Scientist: The starting design is a 65-residue helical minibinder against a seed-plant guanosine deaminase.

Target: MASVISCNEKGNHTMCFSAVEDRDFQFLSMAIKEAYNAVESEDGAPFGAVVVCGEEVVVSCHNMGLKQTDPTAHAEVVAIREACKKLERTHLPDCEIYSSCEPCSMCFGAIQLTKFKRLFYGANVESAISAGLEATISNALRGTGVYQKTNIIVDKAYGCLADMAEKVFEDTRAIK

Starting binder: WNEEKFFAKAFRLLKERLRERPDGPERERYEKLFERFMELLAEWLRGRPIDSQAFIDFMKELLSS

This is the structural model for those sequences.
């Protein structure tokens, strides 16, 4: 049912809205803003991640690959490390992670190790690949069956919020 | 003031007002407000300061009945 609701630019704003819960809008918007901040600050590639437990934001992070000279400092890995440190736990089954873009296989592995109950992401990884972002492992996990083999709920944004997540790559094309 | 909570609340209100509006002038008004909301949100996401007057004007129109 949710898959028939999509945003278009004309006359379908209500349908665009109905695919997105208010809390998902809030937390994914924060991840998208972190993605822009990564580039603006010159910390890393345009990727953001937010860890939420219940209704509370635990951490809001972005890619630190440039600033930390660390190819593994993806937004999700940075967020996981910071959230686990802050909460003093290695497993976060009561928490969700919001990612501005579909996590690569490394980051999804980290998400599985952390035992999040849910992953919610905005942009498709293909969009990052098409933008020439070398931080992305070249294969999408969608369609491989790996999502179905976990207890993690994997959801993606549709409609205008997904479009905004995708637009990050266009807006940050001249990455330094 | 917490801007991301404010944008989330504005999103919720626009969603509710559009959901039950039949075609007509009031629906067209909220559709235009949604476009302005998306413009403001896009600038905020990019880290740009919110134009205070544009935000105030948007909120006044959104909250009017």
């Amino acid at each position: 049912m949710a898959s028939v609701i999509s945003c278009n630019e004309k006359g379908n704003h209500t349908m665009c809205f109905s695919a997105v819960e208010d809390r998902d809008f809030q937390f994914l918007s924060m991840a998208i803003k972190e993605a822009y901040n990564a580039v603006e600050s010159e910390d890393g590639a345009p990727f953001g991640a937010v860890v939420v437990c219940g209704e509370e934001v635990v951490v809001s992070c972005h890619n630190m690959g440039l600033k930390q000279t660390d190819p593994t400092a993806h937004a999700e890995v940075v967020a996981i490390r910071e959230a686990c440190k802050k909460l003093e736990r290695t497993h976060l089954p009561d928490c969700e992670i919001y990612s501005s873009c579909e996590p690569c296989s490394m980051c999804f592995g980290a998400i599985q190790l952390t035992k999040f109950k849910r992953l919610f992401y905005g942009a498709n990884v293909e969009s990052a690949i098409s933008a020439g972002l070398e931080a992305t492992i070249s294969n999408a996990l969608r369609g491989t069956g790996v999502y179905q083999k976990t207890n993690i709920i994997v959801d993606k944004a549709y409609g205008c919020l997904a479009d905004m997540a995708e637009k990050v790559f266009e807006d940050t094309r001249a990455i330094k | 003031w917490n801007e991301e909570k404010f944008f989330a609340k504005a999103f919720r209100l626009l969603k509710e007002r559009l959901r039950e509006r039949p075609d007509g002038p009031e629906r067209e008004r909220y559709e235009k407000l949604f476009e302005r909301f998306m413009e403001l949100l896009a600038e905020w996401l990019r880290g740009r300061p919110i134009d205070s007057q544009a935000f105030i004007d948007f909120m006044k129109e959104l909250l009017s009945s």

How does it sit?

Colleague: Binder helix 1 lies along the target's Phe17–Val20 loop and the helix carrying Asp22, Phe25 and Gln26. Helix 2 reaches target Lys33, Tyr36 and Met164. All structures and outcomes here are model predictions, untested by experiment. Each step mutates the reference, the best binder so far.

Scientist: The first step is p.Leu41Phe, p.Leu45Met and p.Arg46Thr. Leu41 touches target Phe25, Leu45 the Ser29–Tyr36 stretch and Met164, and Arg46 pairs with target Asp171.

Colleague: The calculation strongly disfavors it, and the reference stays. No reliable pose emerges, so blame can't be divided.

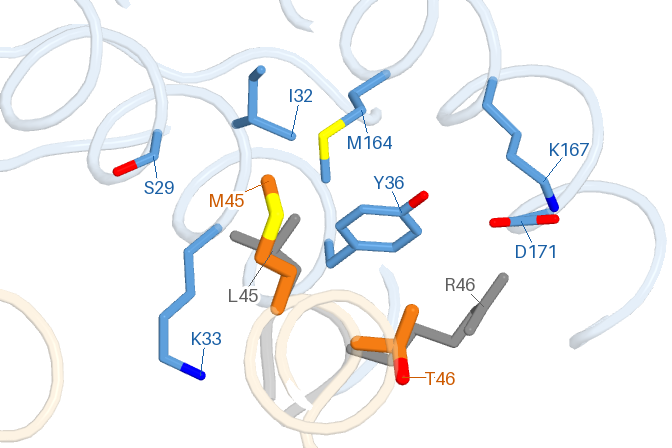
Binder mutations p.Leu45Met and p.Arg46Thr near target Tyr36 and Asp171, with old side chains gray, new ones orange and target residues blue. In every panel, a dashed line is a polar contact in that particular model; only those that persist from model to model count as bonds in the text.

Scientist: What about p.Ala8Val with p.Ala42Phe? Ala8 meets target Gln26, while Ala42 grazes target Met164.

Colleague: This is predicted to bind far better and becomes the reference. Val8 keeps its partner, and Phe42 reaches target Tyr36, Met164 and Lys167. Larger hydrophobic groups may fill spare room, though neither mutation is isolated.

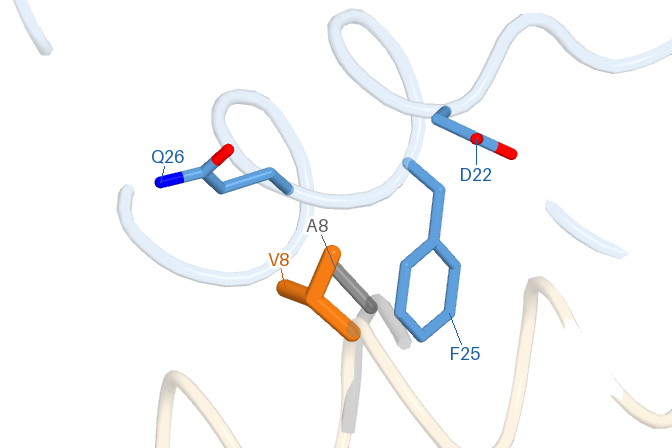
Binder p.Ala8Val beside target Asp22, Phe25 and Gln26.

Scientist: Next, p.Leu18Phe and p.Phe55Met. Leu18 rests on target Phe17; Phe55, in helix 3, has no lasting target contact.

Colleague: The pair is favored by the calculation and carried forward. Phe18 adds target Thr14, while Met55 stays off the interface. Wider coverage of the loop plausibly helps.

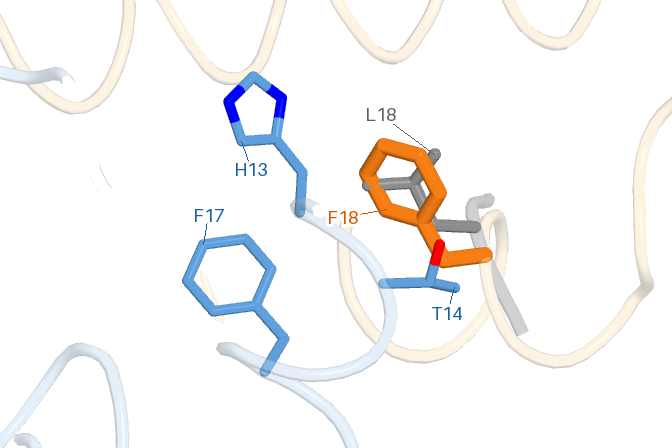
Binder p.Leu18Phe with target Thr14 and Phe17.

Scientist: And p.Lys15Arg with p.Leu45Gln? Lys15 touches target Phe17, hydrogen-bonds to the Val20 backbone and forms a salt bridge with Asp22. Leu45 lies against target Ser29, Ile32, Lys33 and Tyr36.

Colleague: They are predicted to be very damaging, so neither stays. Arg15 preserves lysine's contacts, but Gln45 loses Ser29. I suspect the polar amide suits this largely nonpolar patch poorly.

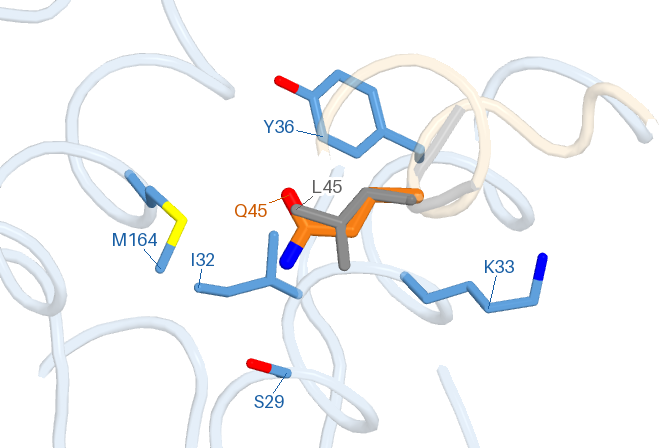
Binder p.Leu45Gln among target Ser29, Ile32, Lys33 and Tyr36.

Scientist: Take p.Phe11Pro and p.Met38Leu. Phe11 covers target Phe17, Val20 and Phe25; Met38 touches target Ile5 and Met164.

Colleague: Predicted binding is much worse, and the reference holds. The placement becomes uncertain. Proline removes an aromatic ring and a backbone hydrogen-bond donor, probably disturbing helix 1.

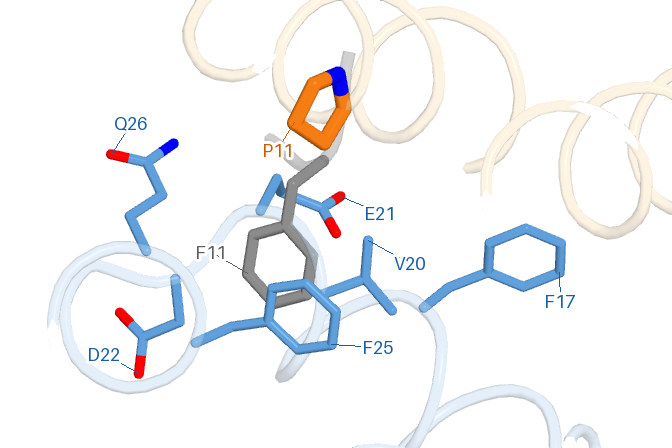
Binder p.Phe11Pro facing target Phe17, Val20 and Phe25.

Scientist: How about p.Lys15Tyr, p.Phe18Leu and p.Phe42Tyr? Lys15 and Phe18 hold the target loop, and Phe42 contacts target Met164 and Lys167.

Colleague: Heavily disfavored by the calculation, they are dropped. The binder shifts, Tyr15 lacks lysine's polar bonds, and Leu18 only skims the loop. Tyr42 keeps its partners, suggesting the trouble lies at the loop.

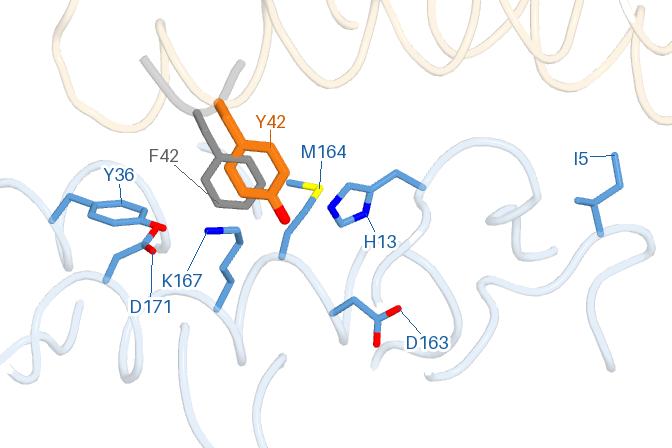
Binder p.Phe42Tyr near target Met164 and Lys167.

Scientist: Then p.Leu45Asp with p.Arg46Val, replacing the leucine against target Ile32 and Tyr36 and the arginine paired with Asp171?

Colleague: That is predicted to bind far worse and is discarded. There is no dependable pose. Burying a carboxylate is probably costly, and valine is a poor helix former.

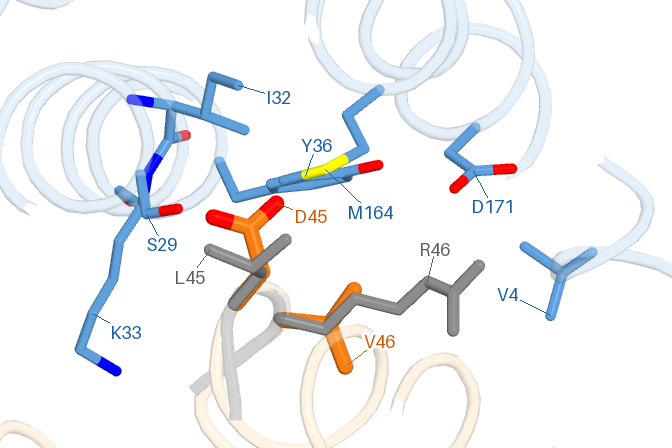
Binder p.Leu45Asp and p.Arg46Val, overlaid on the earlier pose, near target Ile32, Tyr36 and Asp171.

Scientist: Consider p.Lys15Gln and p.Phe34His. Lys15 bonds to target Val20 and Asp22; Phe34 touches target His13 and Phe17.

Colleague: The calculation disfavors this sharply, leaving the reference in place. Gln15 touches Phe17 and Val20 without either polar bond, and His34 meets target Met15 and Phe17. The lost bonds or the more polar ring could be responsible.

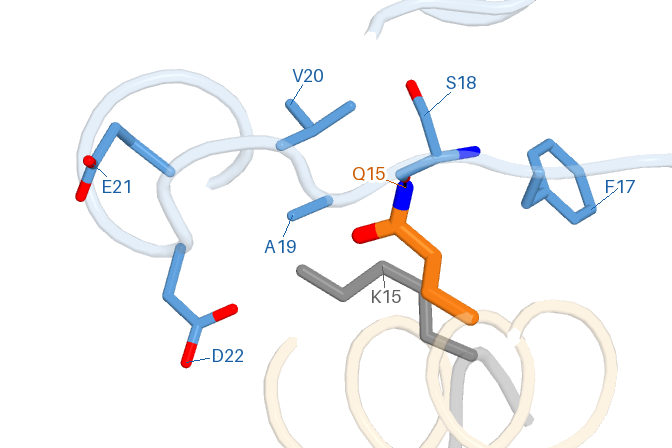
Binder p.Lys15Gln beside target Phe17, Val20 and Asp22.

Scientist: What of p.Arg27Gln and p.Glu31Leu? Arg27 has no regular partner, and Glu31 just brushes target His13.

Colleague: They are predicted to be tolerated, without gain, and aren't adopted. Neither new residue engages the target steadily, which likely explains it.

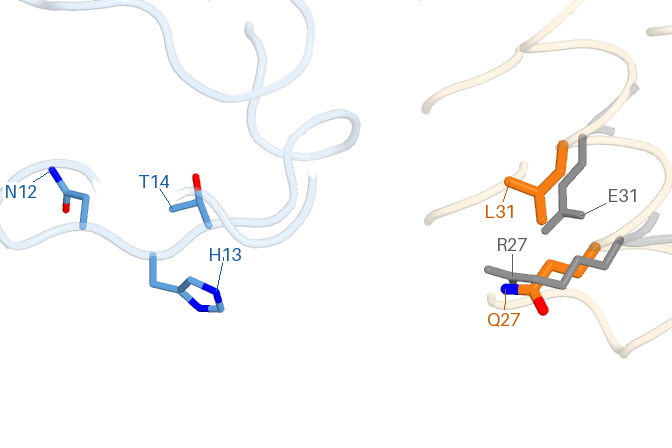
Binder p.Arg27Gln and p.Glu31Leu with target Asn12, His13 and Thr14.

Scientist: Now p.Lys15Gly and p.Trp44Tyr. Lys15 grips the target loop; Trp44 leans on target Lys33 and makes a backbone hydrogen bond to it.

Colleague: Binding is predicted to be worse, so the reference stands. Gly15 hardly reaches Phe17, and Tyr44 keeps the contact without the bond. Contacts gained elsewhere apparently don't compensate, and glycine may loosen the helix.

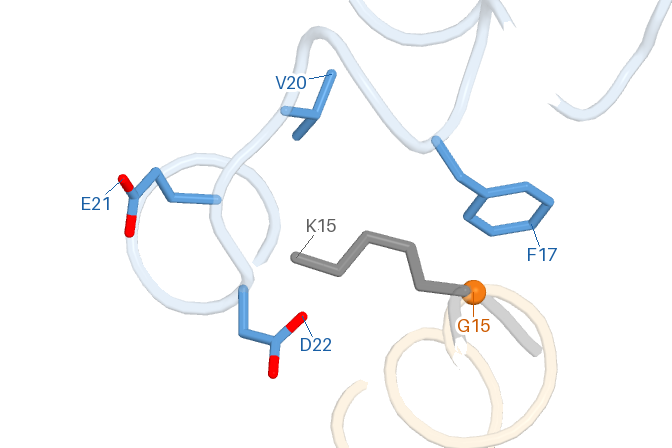
Binder p.Lys15Gly near target Phe17, Val20 and Asp22.

Scientist: Suppose p.Leu14Asn, p.Phe34Glu and p.Gly47Ala. Leu14 and Phe34 both touch target Phe17, and the loop residue Gly47 skims target Lys33.

Colleague: The set is predicted to be severely damaging and is left behind. No convincing pose remains, perhaps because polar groups replace the hydrophobic cover of Phe17.

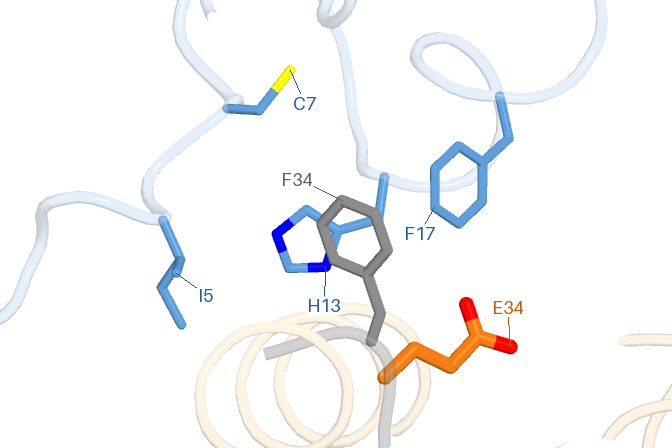
Binder p.Phe34Glu, overlaid on the earlier pose, near target His13 and Phe17.

Scientist: And p.Phe7Asp, p.Phe11Val and p.Arg12Glu? Phe7 grazes target Phe25, Phe11 spans Phe17 to Phe25, and Arg12 meets target Asp22.

Colleague: These are strongly disfavored by the calculation and set aside. The binder has no settled placement. Losing two rings and putting an acid beside Asp22 could both contribute.

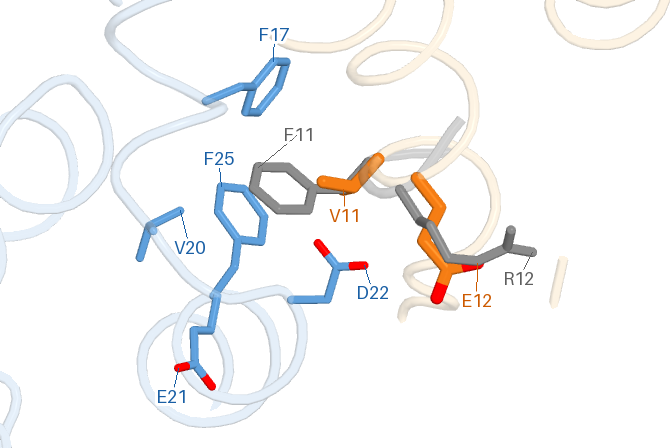
Binder p.Phe11Val and p.Arg12Glu opposite target Phe17, Asp22 and Phe25.

Scientist: What happens with p.Phe11Leu and p.Met38Tyr? Phe11 sits on target Phe17, Val20 and Phe25, and Met38 on Ile5 and Met164.

Colleague: The variant is predicted to bind worse and isn't kept. Leu11 misses Val20, Tyr38 trades its partners for Phe17, and binder Leu14 and Phe18 lose Phe17. The smaller leucine and bulkier tyrosine may both upset the fit.

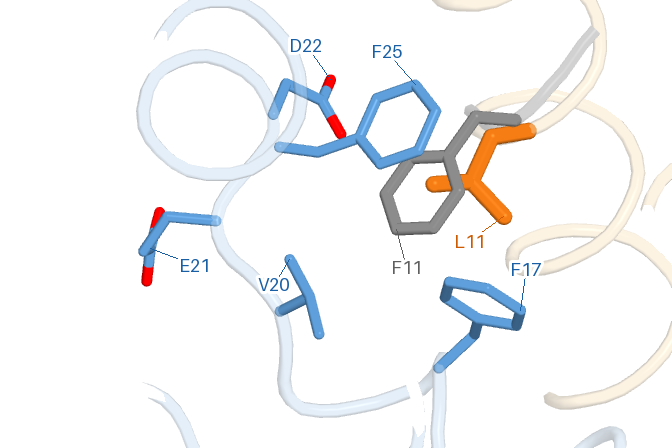
Binder p.Phe11Leu against target Phe17, Val20 and Phe25.

Scientist: Next come p.Val8Ile, p.Phe34Tyr and p.Arg46Met. Val8 touches target Gln26, Phe34 target His13 and Phe17, and Arg46 target Tyr36 and Asp171.

Colleague: The calculation disfavors them, and the reference remains. Ile8 keeps Gln26, Tyr34 contacts target Thr14, Phe17 and Cys160, and Met46 gives up the salt bridge. Binder Glu4 also loses a hydrogen bond to Gln26. The contacts don't single out a cause.

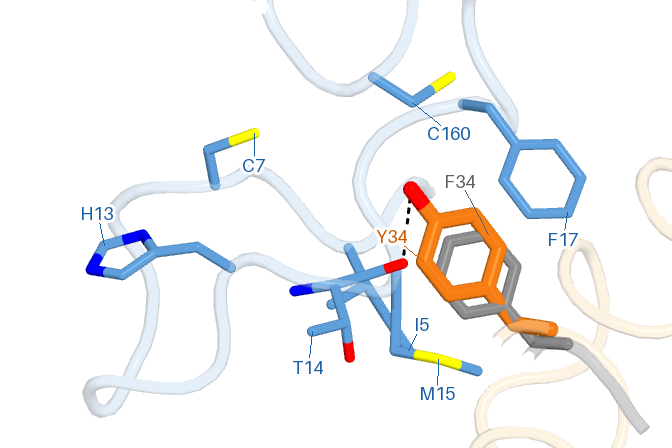
Binder p.Phe34Tyr among target Thr14, Phe17 and Cys160.

Scientist: And p.Arg46Met with p.Arg19Gln? Arg46 pairs with target Asp171, while Arg19 lightly touches target Ser18.

Colleague: This is predicted to be tolerated, about level with the reference, which stays. Met46 still touches Tyr36 and Asp171, and Gln19 remains marginal. The salt bridge seems dispensable, perhaps because arginine also sits near target Lys167, a like charge. That points to positions 8 or 34 in the previous step.

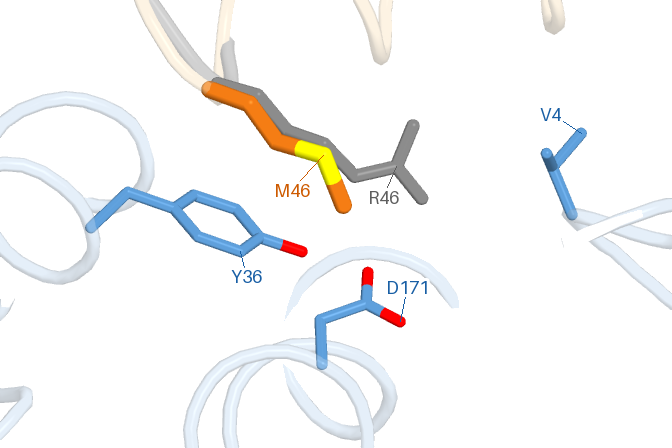
Binder p.Arg46Met beside target Tyr36 and Asp171.

Scientist: How do p.Phe42Glu and p.Pro49Glu fare? Phe42 lies on target Met164 and Lys167; Pro49, in a loop, lacks steady contacts.

Colleague: Predicted binding is about unchanged, so they aren't taken up. Glu42 keeps both partners and forms a salt bridge with Lys167, possibly offset by nearby target Asp171. Glu49 stays clear of the target.

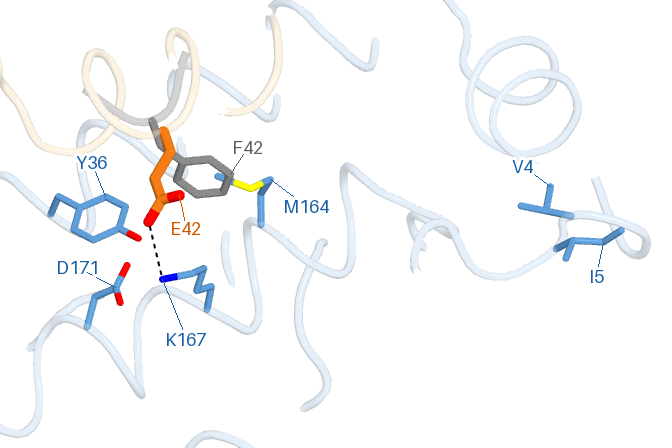
Binder p.Phe42Glu near target Met164, Lys167 and Asp171.

Scientist: Take p.Lys15Gln, p.Leu41Phe and p.Leu45Ala. Lys15 bonds to target Val20 and Asp22, Leu41 touches target Phe25 and Met164, and Leu45 covers the Ser29–Tyr36 stretch.

Colleague: The combination is predicted to be advantageous and becomes the reference. The pose shifts, Phe41 adds Ser29 and Ile32, and Ala45 retains only Tyr36. Gln15 loses the salt bridge but, this time, keeps the Val20 backbone bond. Alanine may make room for the ring one turn away, which could explain why Phe41 fared badly alongside Met45.

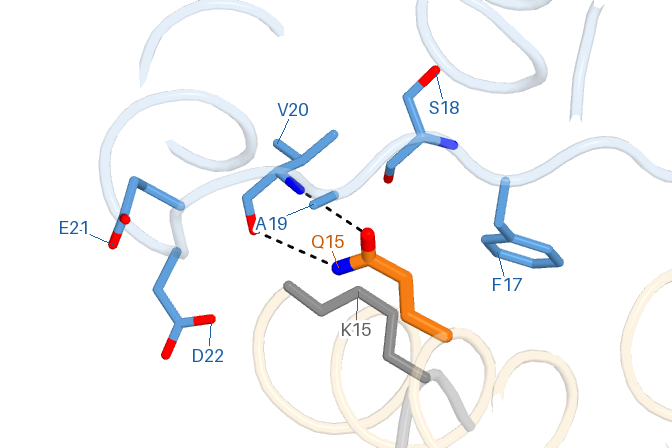
Binder p.Lys15Gln beside target Phe17, Val20 and Asp22.

Scientist: Which design is best overall?

Colleague: That one, predicted to bind far better than the start, with a confidently modelled interface. It carries p.Ala8Val, p.Lys15Gln, p.Leu18Phe, p.Leu41Phe, p.Ala42Phe, p.Leu45Ala and p.Phe55Met.

Final binder: WNEEKFFVKAFRLLQERFRERPDGPERERYEKLFERFMELFFEWARGRPIDSQAMIDFMKELLSS

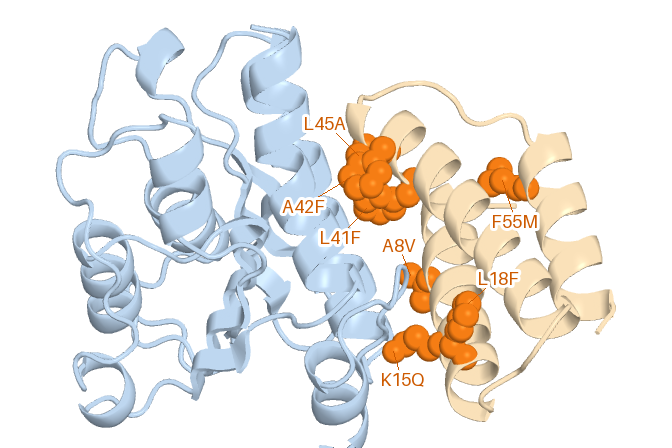
The final complex, with the target pale blue, the binder pale orange and side chains that differ from the start as orange spheres.

Scientist: So what does this target want?

Colleague: The predictions favor hydrophobic cover of target Phe17 and Phe25, from binder Phe11, Leu14, Phe18, Phe34 and Phe37, with Val8 alongside. They favor a side chain at 15 that hydrogen-bonds to the target Val20 backbone, though that alone isn't enough, and the favored designs keep Arg12 by target Asp22.

Along helix 2, they favor Phe41 paired with a small Ala45, Trp44 against target Lys33, and Met38 on target Met164. Position 42 accepts phenylalanine or glutamate beside target Lys167, and 46 accepts arginine or methionine.

Since the mutations came in groups, the warnings are inferences: avoid proline or smaller residues at 11, glycine at 15, and polar side chains at 14, 34 and 45.